The starting design is a 63-residue minibinder against a bacterial 2-oxoglutarate dehydrogenase E1 component/KDG C-terminal domain-containing protein.

Target sequence: MAPKSLLRKEAVFSPARALAEGRWQPVLPDTDADPAAVTRLVLCSGKFYYDLVESEHRTKHPETAVARVEQLYPLPVRELRAVVESYPNLTQIVWAQEEPKNSGAWEYIGWRLRKLVEGKIPVDYVGRRRSGSAAEGSKNAHIKNQSLIVDYAFGWQFGK

Starting binder: QPPDDDDGAGYVIQVRRDENGELVFLEVRPVREEGNGDYLYVERDDKPHVLVRLRDSPEDVQQ

The binder's third strand runs along a target strand, with binder Tyr39, Tyr41 and Glu43 making backbone hydrogen bonds to target Arg129, Gly127 and Tyr125. Beside this pairing, nonpolar binder side chains cover target Leu148, Ile149 and Tyr152 on a helix, and Trp156 and Phe158 in the following loop. Salt bridges surround these contacts.

All structures and outcomes here come from a structure prediction model's assessment of the interface, with nothing measured in a laboratory. Each design changes the parent sequence, meaning the best binder so far, and is compared with it.

## Design 1: Val52His

Val52, on the binder's fourth strand, rests against target Leu148 and Tyr152. With histidine here, predicted binding is far weaker, and the binder cannot be placed reliably. A larger, polar ring probably suits this hydrophobic patch poorly.

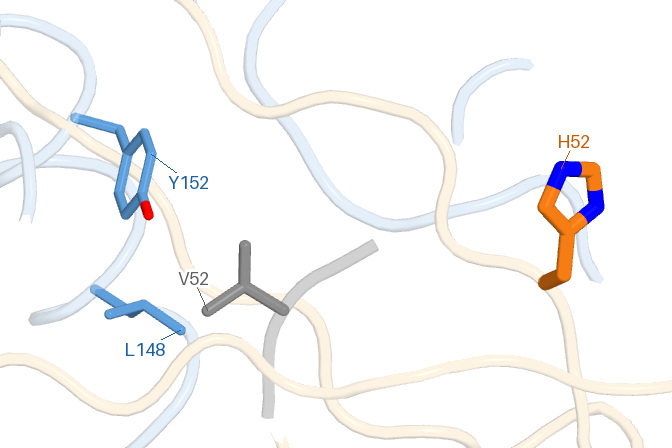
Val52His overlaid on the parent's pose near target Leu148 and Tyr152, with the old side chain gray, the new one orange and target residues blue. Dashes in these pictures mark polar contacts in a single prediction; some don't hold up in repeat predictions, and the text doesn't count them.

## Design 2: Leu23Tyr

On the binder's second strand, Leu23 contacts target Leu148, Asp151 and Trp156. Tyrosine is predicted to be tolerated, without an advantage, so leucine stays. The ring keeps these contacts and hydrogen-bonds to Asp151, a gain perhaps offset by the cost of displacing water.

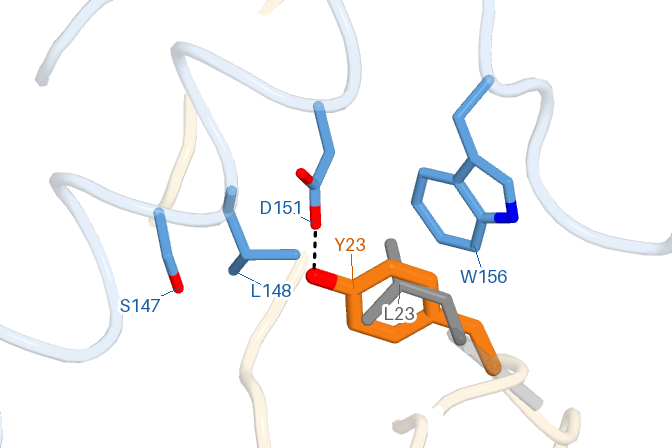
Leu23Tyr beside target Ser147, Leu148, Asp151 and Trp156.

## Design 3: Asp56Tyr

Binder loop residue Asp56 forms a salt bridge with target Lys144. The calculation strongly disfavors tyrosine and yields no dependable complex. Losing the charge pair is a likely cause, though the added bulk may also matter.

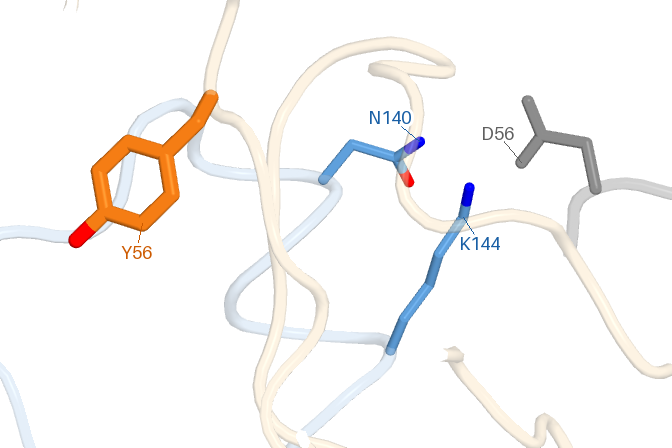
Asp56Tyr laid onto the parent's pose near target Asn140 and Lys144.

## Design 4: Val15Thr+Phe25Leu+Glu43Gly

Binder Val15 touches target Trp156, and Phe25 touches target Phe158, while Glu43 pairs with target Tyr125 and forms salt bridges to Lys101 and Arg114. The modelled interface deteriorates sharply, leaving the binder's position uncertain. Glycine removes the charge and may loosen the pairing strand, but the three effects cannot be separated.

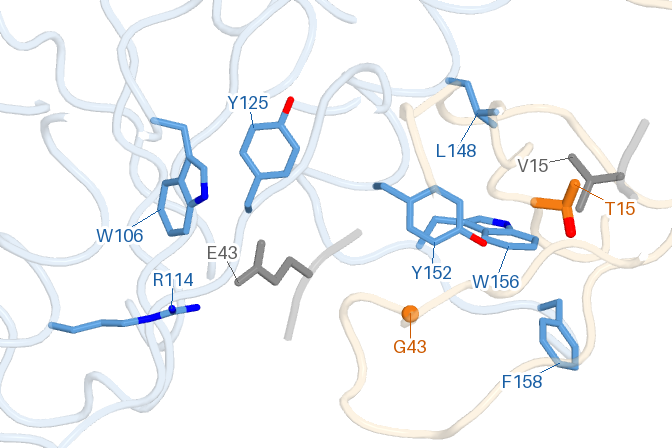
Glu43Gly and Val15Thr on the parent's pose, with target Trp106, Arg114, Tyr125 and Trp156.

## Design 5: Tyr39Glu

Just before the binder's third strand, Tyr39 lies against target Arg129 and bonds to its backbone. Predicted binding is about the same with glutamate, which is not kept. The backbone bond survives and a salt bridge replaces the ring's packing, apparently an even trade.

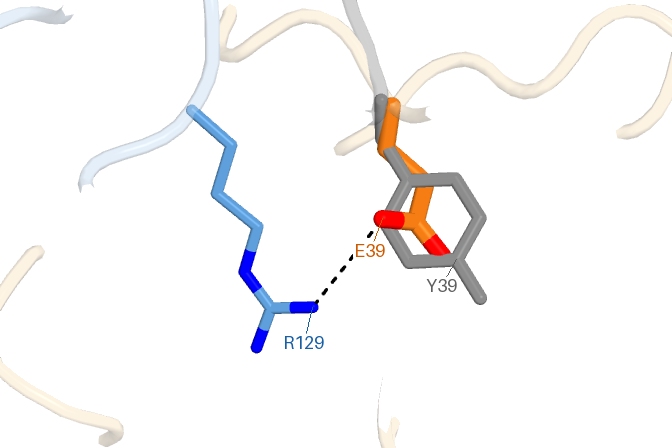
Tyr39Glu next to target Arg129.

## Design 6: Gly35Asp

Gly35 sits in a binder loop, only grazing target Arg129. Aspartate is predicted to be advantageous and enters the parent sequence. It too scarcely reaches Arg129, so direct contact does not explain the gain. Elsewhere, binder Asp7 gains a salt bridge to target Arg130 and binder Glu43 meets target Trp106, while binder Leu40 and Val52 lose target Tyr152.

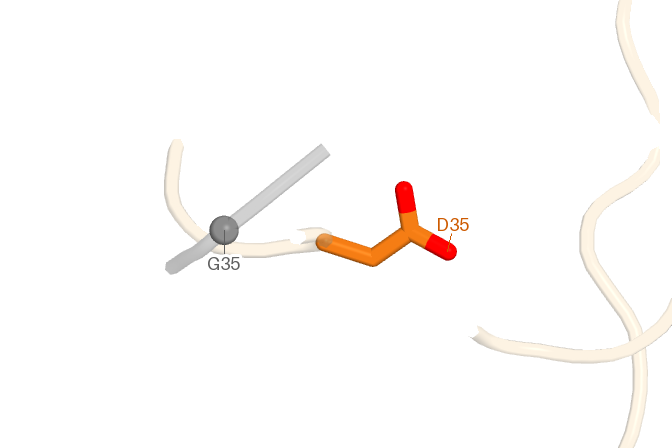
Gly35Asp, with no target residue close enough to draw.

## Design 7: Glu22Phe

In the new parent sequence, second-strand Glu22 makes only marginal contact with target Lys60. Phenylalanine makes predicted binding much weaker, and no trustworthy arrangement emerges. So faint a contact does not readily account for a loss this large.

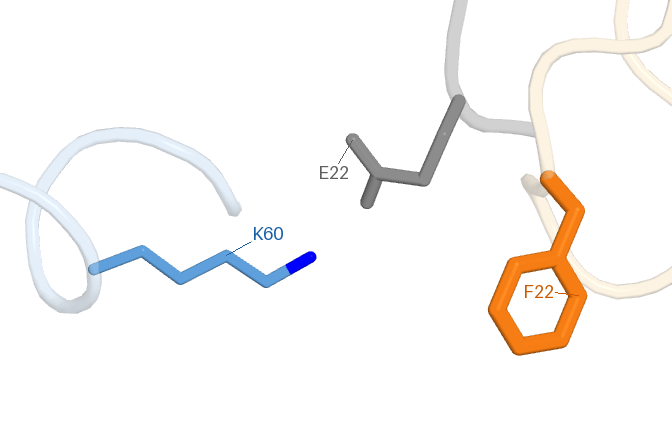
Glu22Phe superimposed on the parent's pose near target Lys60.

## Design 8: Leu23Glu+Asp38Val+Val42Ala

Binder Leu23 meets target Leu148, Asp151 and Trp156; binder Asp38 touches target Ala141; and binder Val42 covers target Val126 and Tyr152. The combination is predicted to be severely damaging, with no settled placement. Glutamate could repel Asp151 and alanine could leave a cavity, though neither is tested alone.

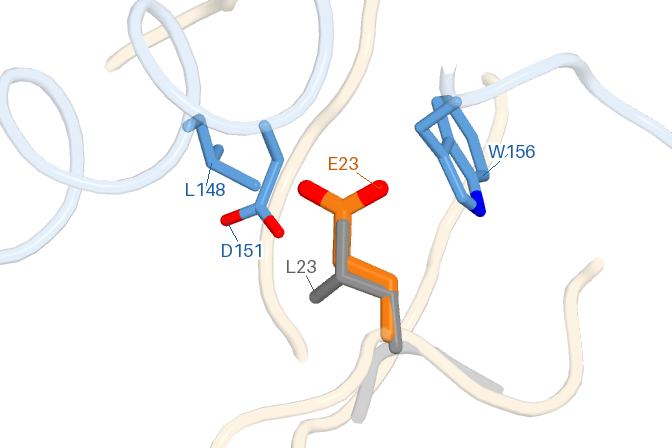
Leu23Glu on the parent's pose among target Leu148, Asp151 and Trp156.

## Design 9: Val42Ile

Val42 points from the binder's pairing strand toward target Val126 and Tyr152. With isoleucine the modelled interface improves, and the change is carried forward. Isoleucine keeps both partners, and binder Leu40 and Val52 regain target Tyr152. The extra carbon probably fills out the hydrophobic cluster while preserving the branched shape that suits a strand.

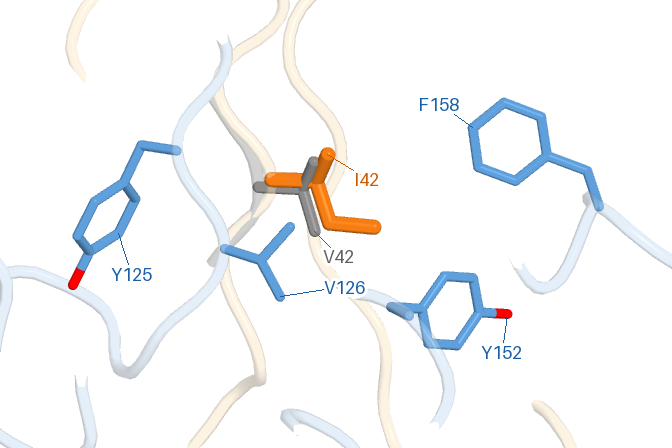
Val42Ile with target Tyr125, Val126, Tyr152 and Phe158.

## Design 10: Leu40Thr

On the same face of that strand, Leu40 contacts target Val126, Gly127, Leu148, Ile149 and Tyr152. Threonine is heavily disfavored by the calculation, which cannot position the binder with confidence. Burying a hydroxyl among these nonpolar groups is the likely problem.

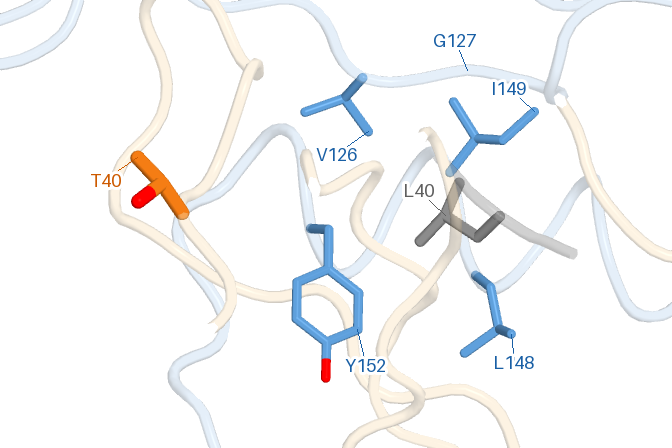
Leu40Thr overlaid on the parent's pose by target Val126, Gly127, Leu148, Ile149 and Tyr152.

## Design 11: Asp5Tyr+Asp45Gln+Asp46Val

Of these binder loop residues, Asp5 brushes target Arg129 and Arg130, and Asp46 brushes target Pro122. Asp45 forms a salt bridge with target Arg114, touches Pro122 and hydrogen-bonds to Val123 and Asp124. Predicted binding is far weaker, and the geometry becomes unreliable. Removing three negative charges near an arginine-rich surface may contribute, but no single change can be blamed.

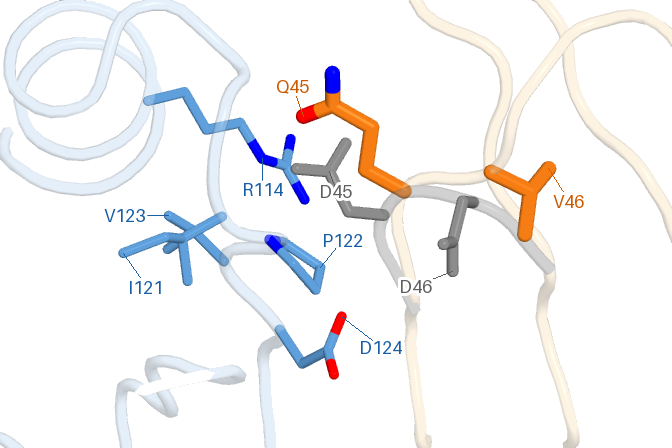
Asp45Gln and Asp46Val near target Arg114, Pro122, Val123 and Asp124.

## Design 12: Phe25Val+Leu40Val+Asp45Gln

Binder Phe25 leans on target Phe158, binder Leu40 sits between the target's strand and helix, and binder Asp45 engages target Arg114 and Pro122 through Asp124. Predicted binding is stronger, and all three changes join the parent sequence.

Val25 just skims target Trp156, while Val40 contacts target Asn145, Leu148 and Ile149. Gln45 trades the salt bridge for a hydrogen bond to target Arg114 and keeps its other contacts. Credit cannot be assigned, but glutamine evidently can fit here. Valine is close to threonine in shape, which suggests that polarity was the trouble with Leu40Thr.

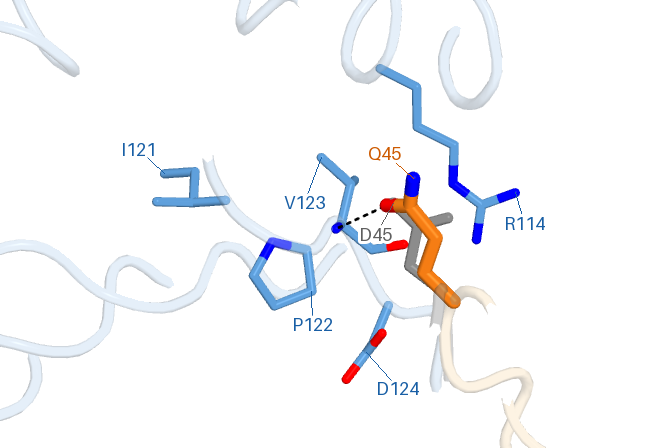
Asp45Gln with target Arg114, Ile121, Pro122, Val123 and Asp124.

## Design 13: Val50Gln

Val50, on the binder's fourth strand, now lies against target Phe158. The calculation is indifferent to glutamine, and valine remains. Gln50 hydrogen-bonds to the backbone of target Phe158, which gains contact with binder Val28 and loses binder Arg44. These exchanges may cancel.

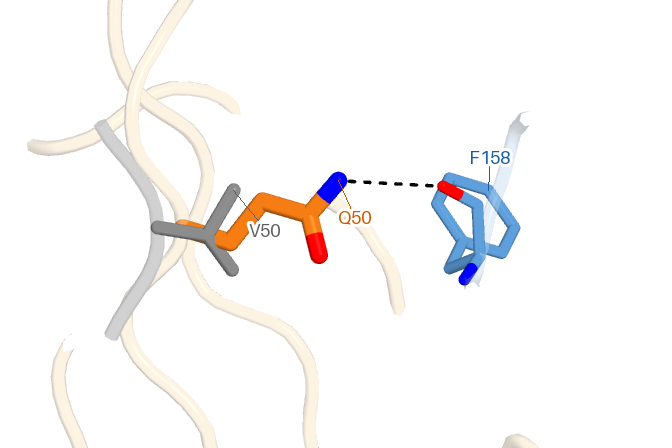
Val50Gln beside target Phe158.

## Design 14: Ile13Leu+Val40Glu+Gln45Asn

Binder Ile13 touches target Phe158, binder Val40 faces the target helix, and binder Gln45 bonds to target Arg114, Val123 and Asp124. Here the modelled interface deteriorates greatly, and no clear binding mode remains. A charge at hydrophobic position 40 is the leading suspect, although the other changes may contribute.

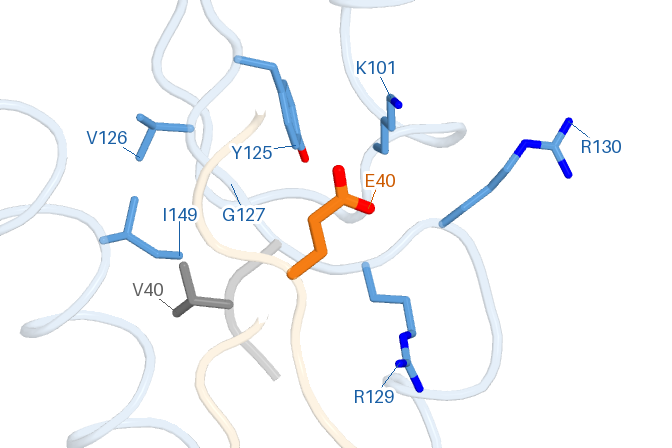
Val40Glu with target Lys101, Val126, Gly127, Arg129 and Ile149.

## Design 15: Asn36Thr

Binder loop residue Asn36 is at the limit of contact with target Arg129. Threonine leaves predicted binding essentially unchanged and is not retained. It stays just as peripheral, which probably explains the neutral result.

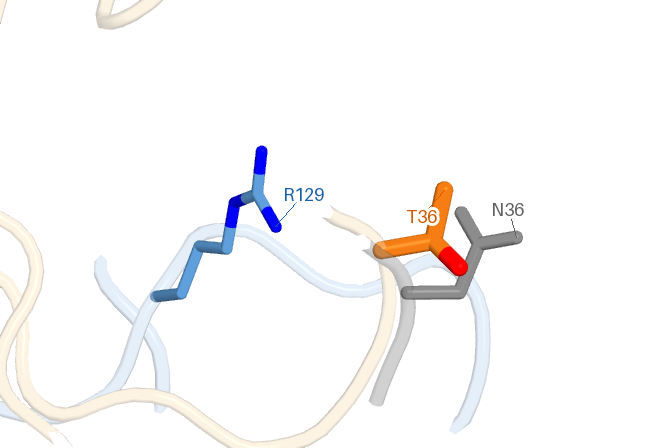
Asn36Thr near target Arg129.

## Design 16: Asp38Leu+Tyr39Lys+Gln45Met

In the loops flanking the binder's pairing strand, Asp38 touches target Glu136, Tyr39 lies on target Arg129, and Gln45 bonds to target Arg114, Val123 and Asp124. Together the changes are predicted to be highly damaging, leaving the complex poorly defined. Lysine may repel Arg129, and methionine cannot reproduce glutamine's side-chain hydrogen bonds, but their shares are unknown.

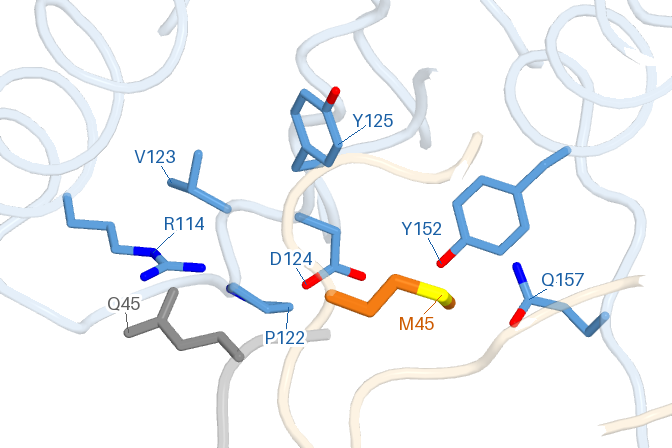
Gln45Met laid onto the parent's pose near target Arg114, Pro122, Val123 and Asp124.

## Design 17: Tyr41Leu

Midway along the pairing, binder Tyr41 contacts target Lys101, Tyr125 and Arg129 and bonds to Gly127. Leucine is predicted to be tolerated, and the parent sequence stands. The Lys101 contact goes, as does binder Glu43's salt bridge to target Arg114, but the remaining packing and backbone bond seem sufficient.

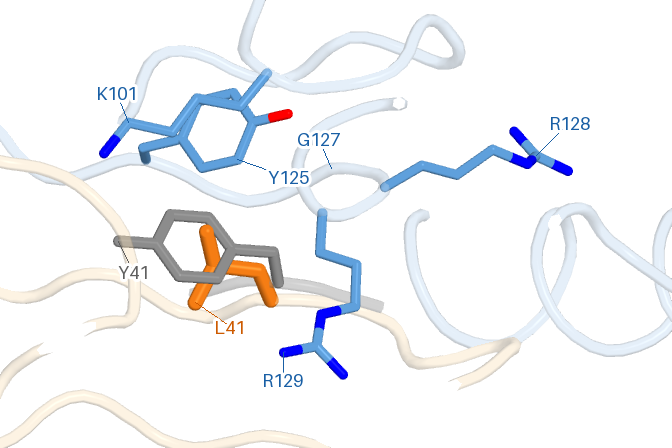
Tyr41Leu among target Lys101, Tyr125, Gly127 and Arg129.

## Design 18: Asp38Asn

Binder Asp38 sits against another acid, target Glu136. The modelled interface holds steady with asparagine, which is not adopted. Asn38 only skirts Glu136 and its neighbors, suggesting that this charge matters little.

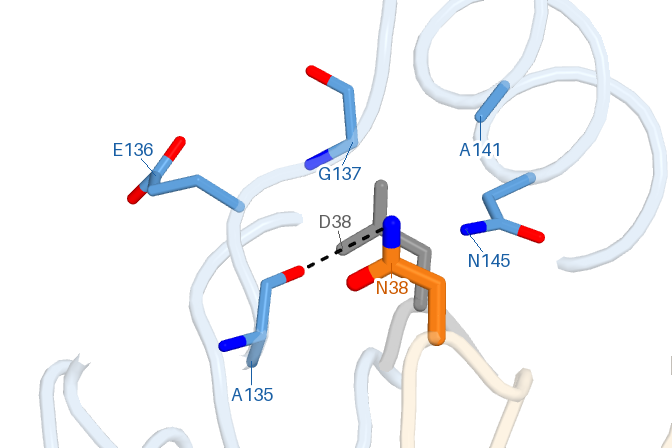
Asp38Asn near target Ala135, Glu136, Gly137, Ala141 and Asn145.

## Design 19: Ile13Phe+Arg17Leu+Asp38Ser

On the binder's first strand, Ile13 touches target Phe158, and Arg17 hydrogen-bonds to target Ser147 and forms a salt bridge with Asp151. Binder Asp38 adjoins target Glu136. Predicted binding is weaker, so the changes are dropped. Phe13 still meets target Phe158 and Ser38 adds a hydrogen bond to target Asn145, but Leu17 loses arginine's polar interactions, a plausible though unisolated cause.

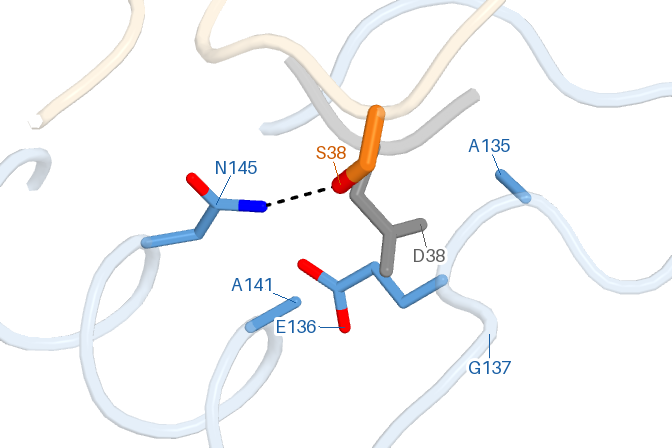
Asp38Ser with target Glu136, Ala141 and Asn145.

## What the predictions favor

The best overall is design 12, carrying Phe25Val+Gly35Asp+Leu40Val+Val42Ile+Asp45Gln. Its interface is confidently modelled, and its predicted binding is far stronger than the starting design's.

Final binder: QPPDDDDGAGYVIQVRRDENGELVVLEVRPVREEDNGDYVYIERQDKPHVLVRLRDSPEDVQQ

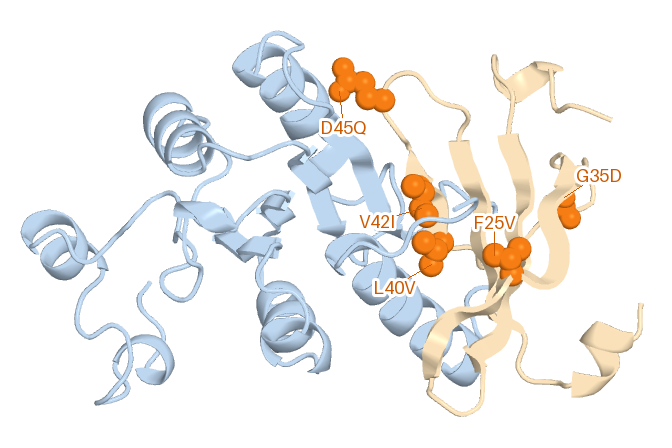
The final complex, with the target pale blue, the binder pale orange and side chains that differ from the start as orange spheres.

The predictions favor a binder whose residues 39 to 43 pair with the target backbone from Tyr125 to Arg129, with nonpolar side chains covering the adjacent helix. Isoleucine is preferred to valine at binder position 42, leucine or valine fits at 40, and valine suits 52. Position 23 accepts leucine or tyrosine against target Leu148 and Trp156.

Around this core, the favored designs keep complementary polar groups: binder Asp56 for target Lys144, binder Glu43 for target Lys101 and Arg114, binder Arg17 for target Asp151, and aspartate or glutamine at binder position 45 for target Arg114. Of these, only position 56 is tested alone. The calculation also prefers aspartate at binder position 35, for unclear reasons, while positions 36, 38, 39, 41 and 50 each tolerate a substitution.

The changes to avoid, by these predictions, are polar side chains at binder positions 40 and 52 and aromatic rings in place of the acids at 22 and 56. An added hydrogen bond, as at 23 or 50, does not by itself promise stronger predicted binding.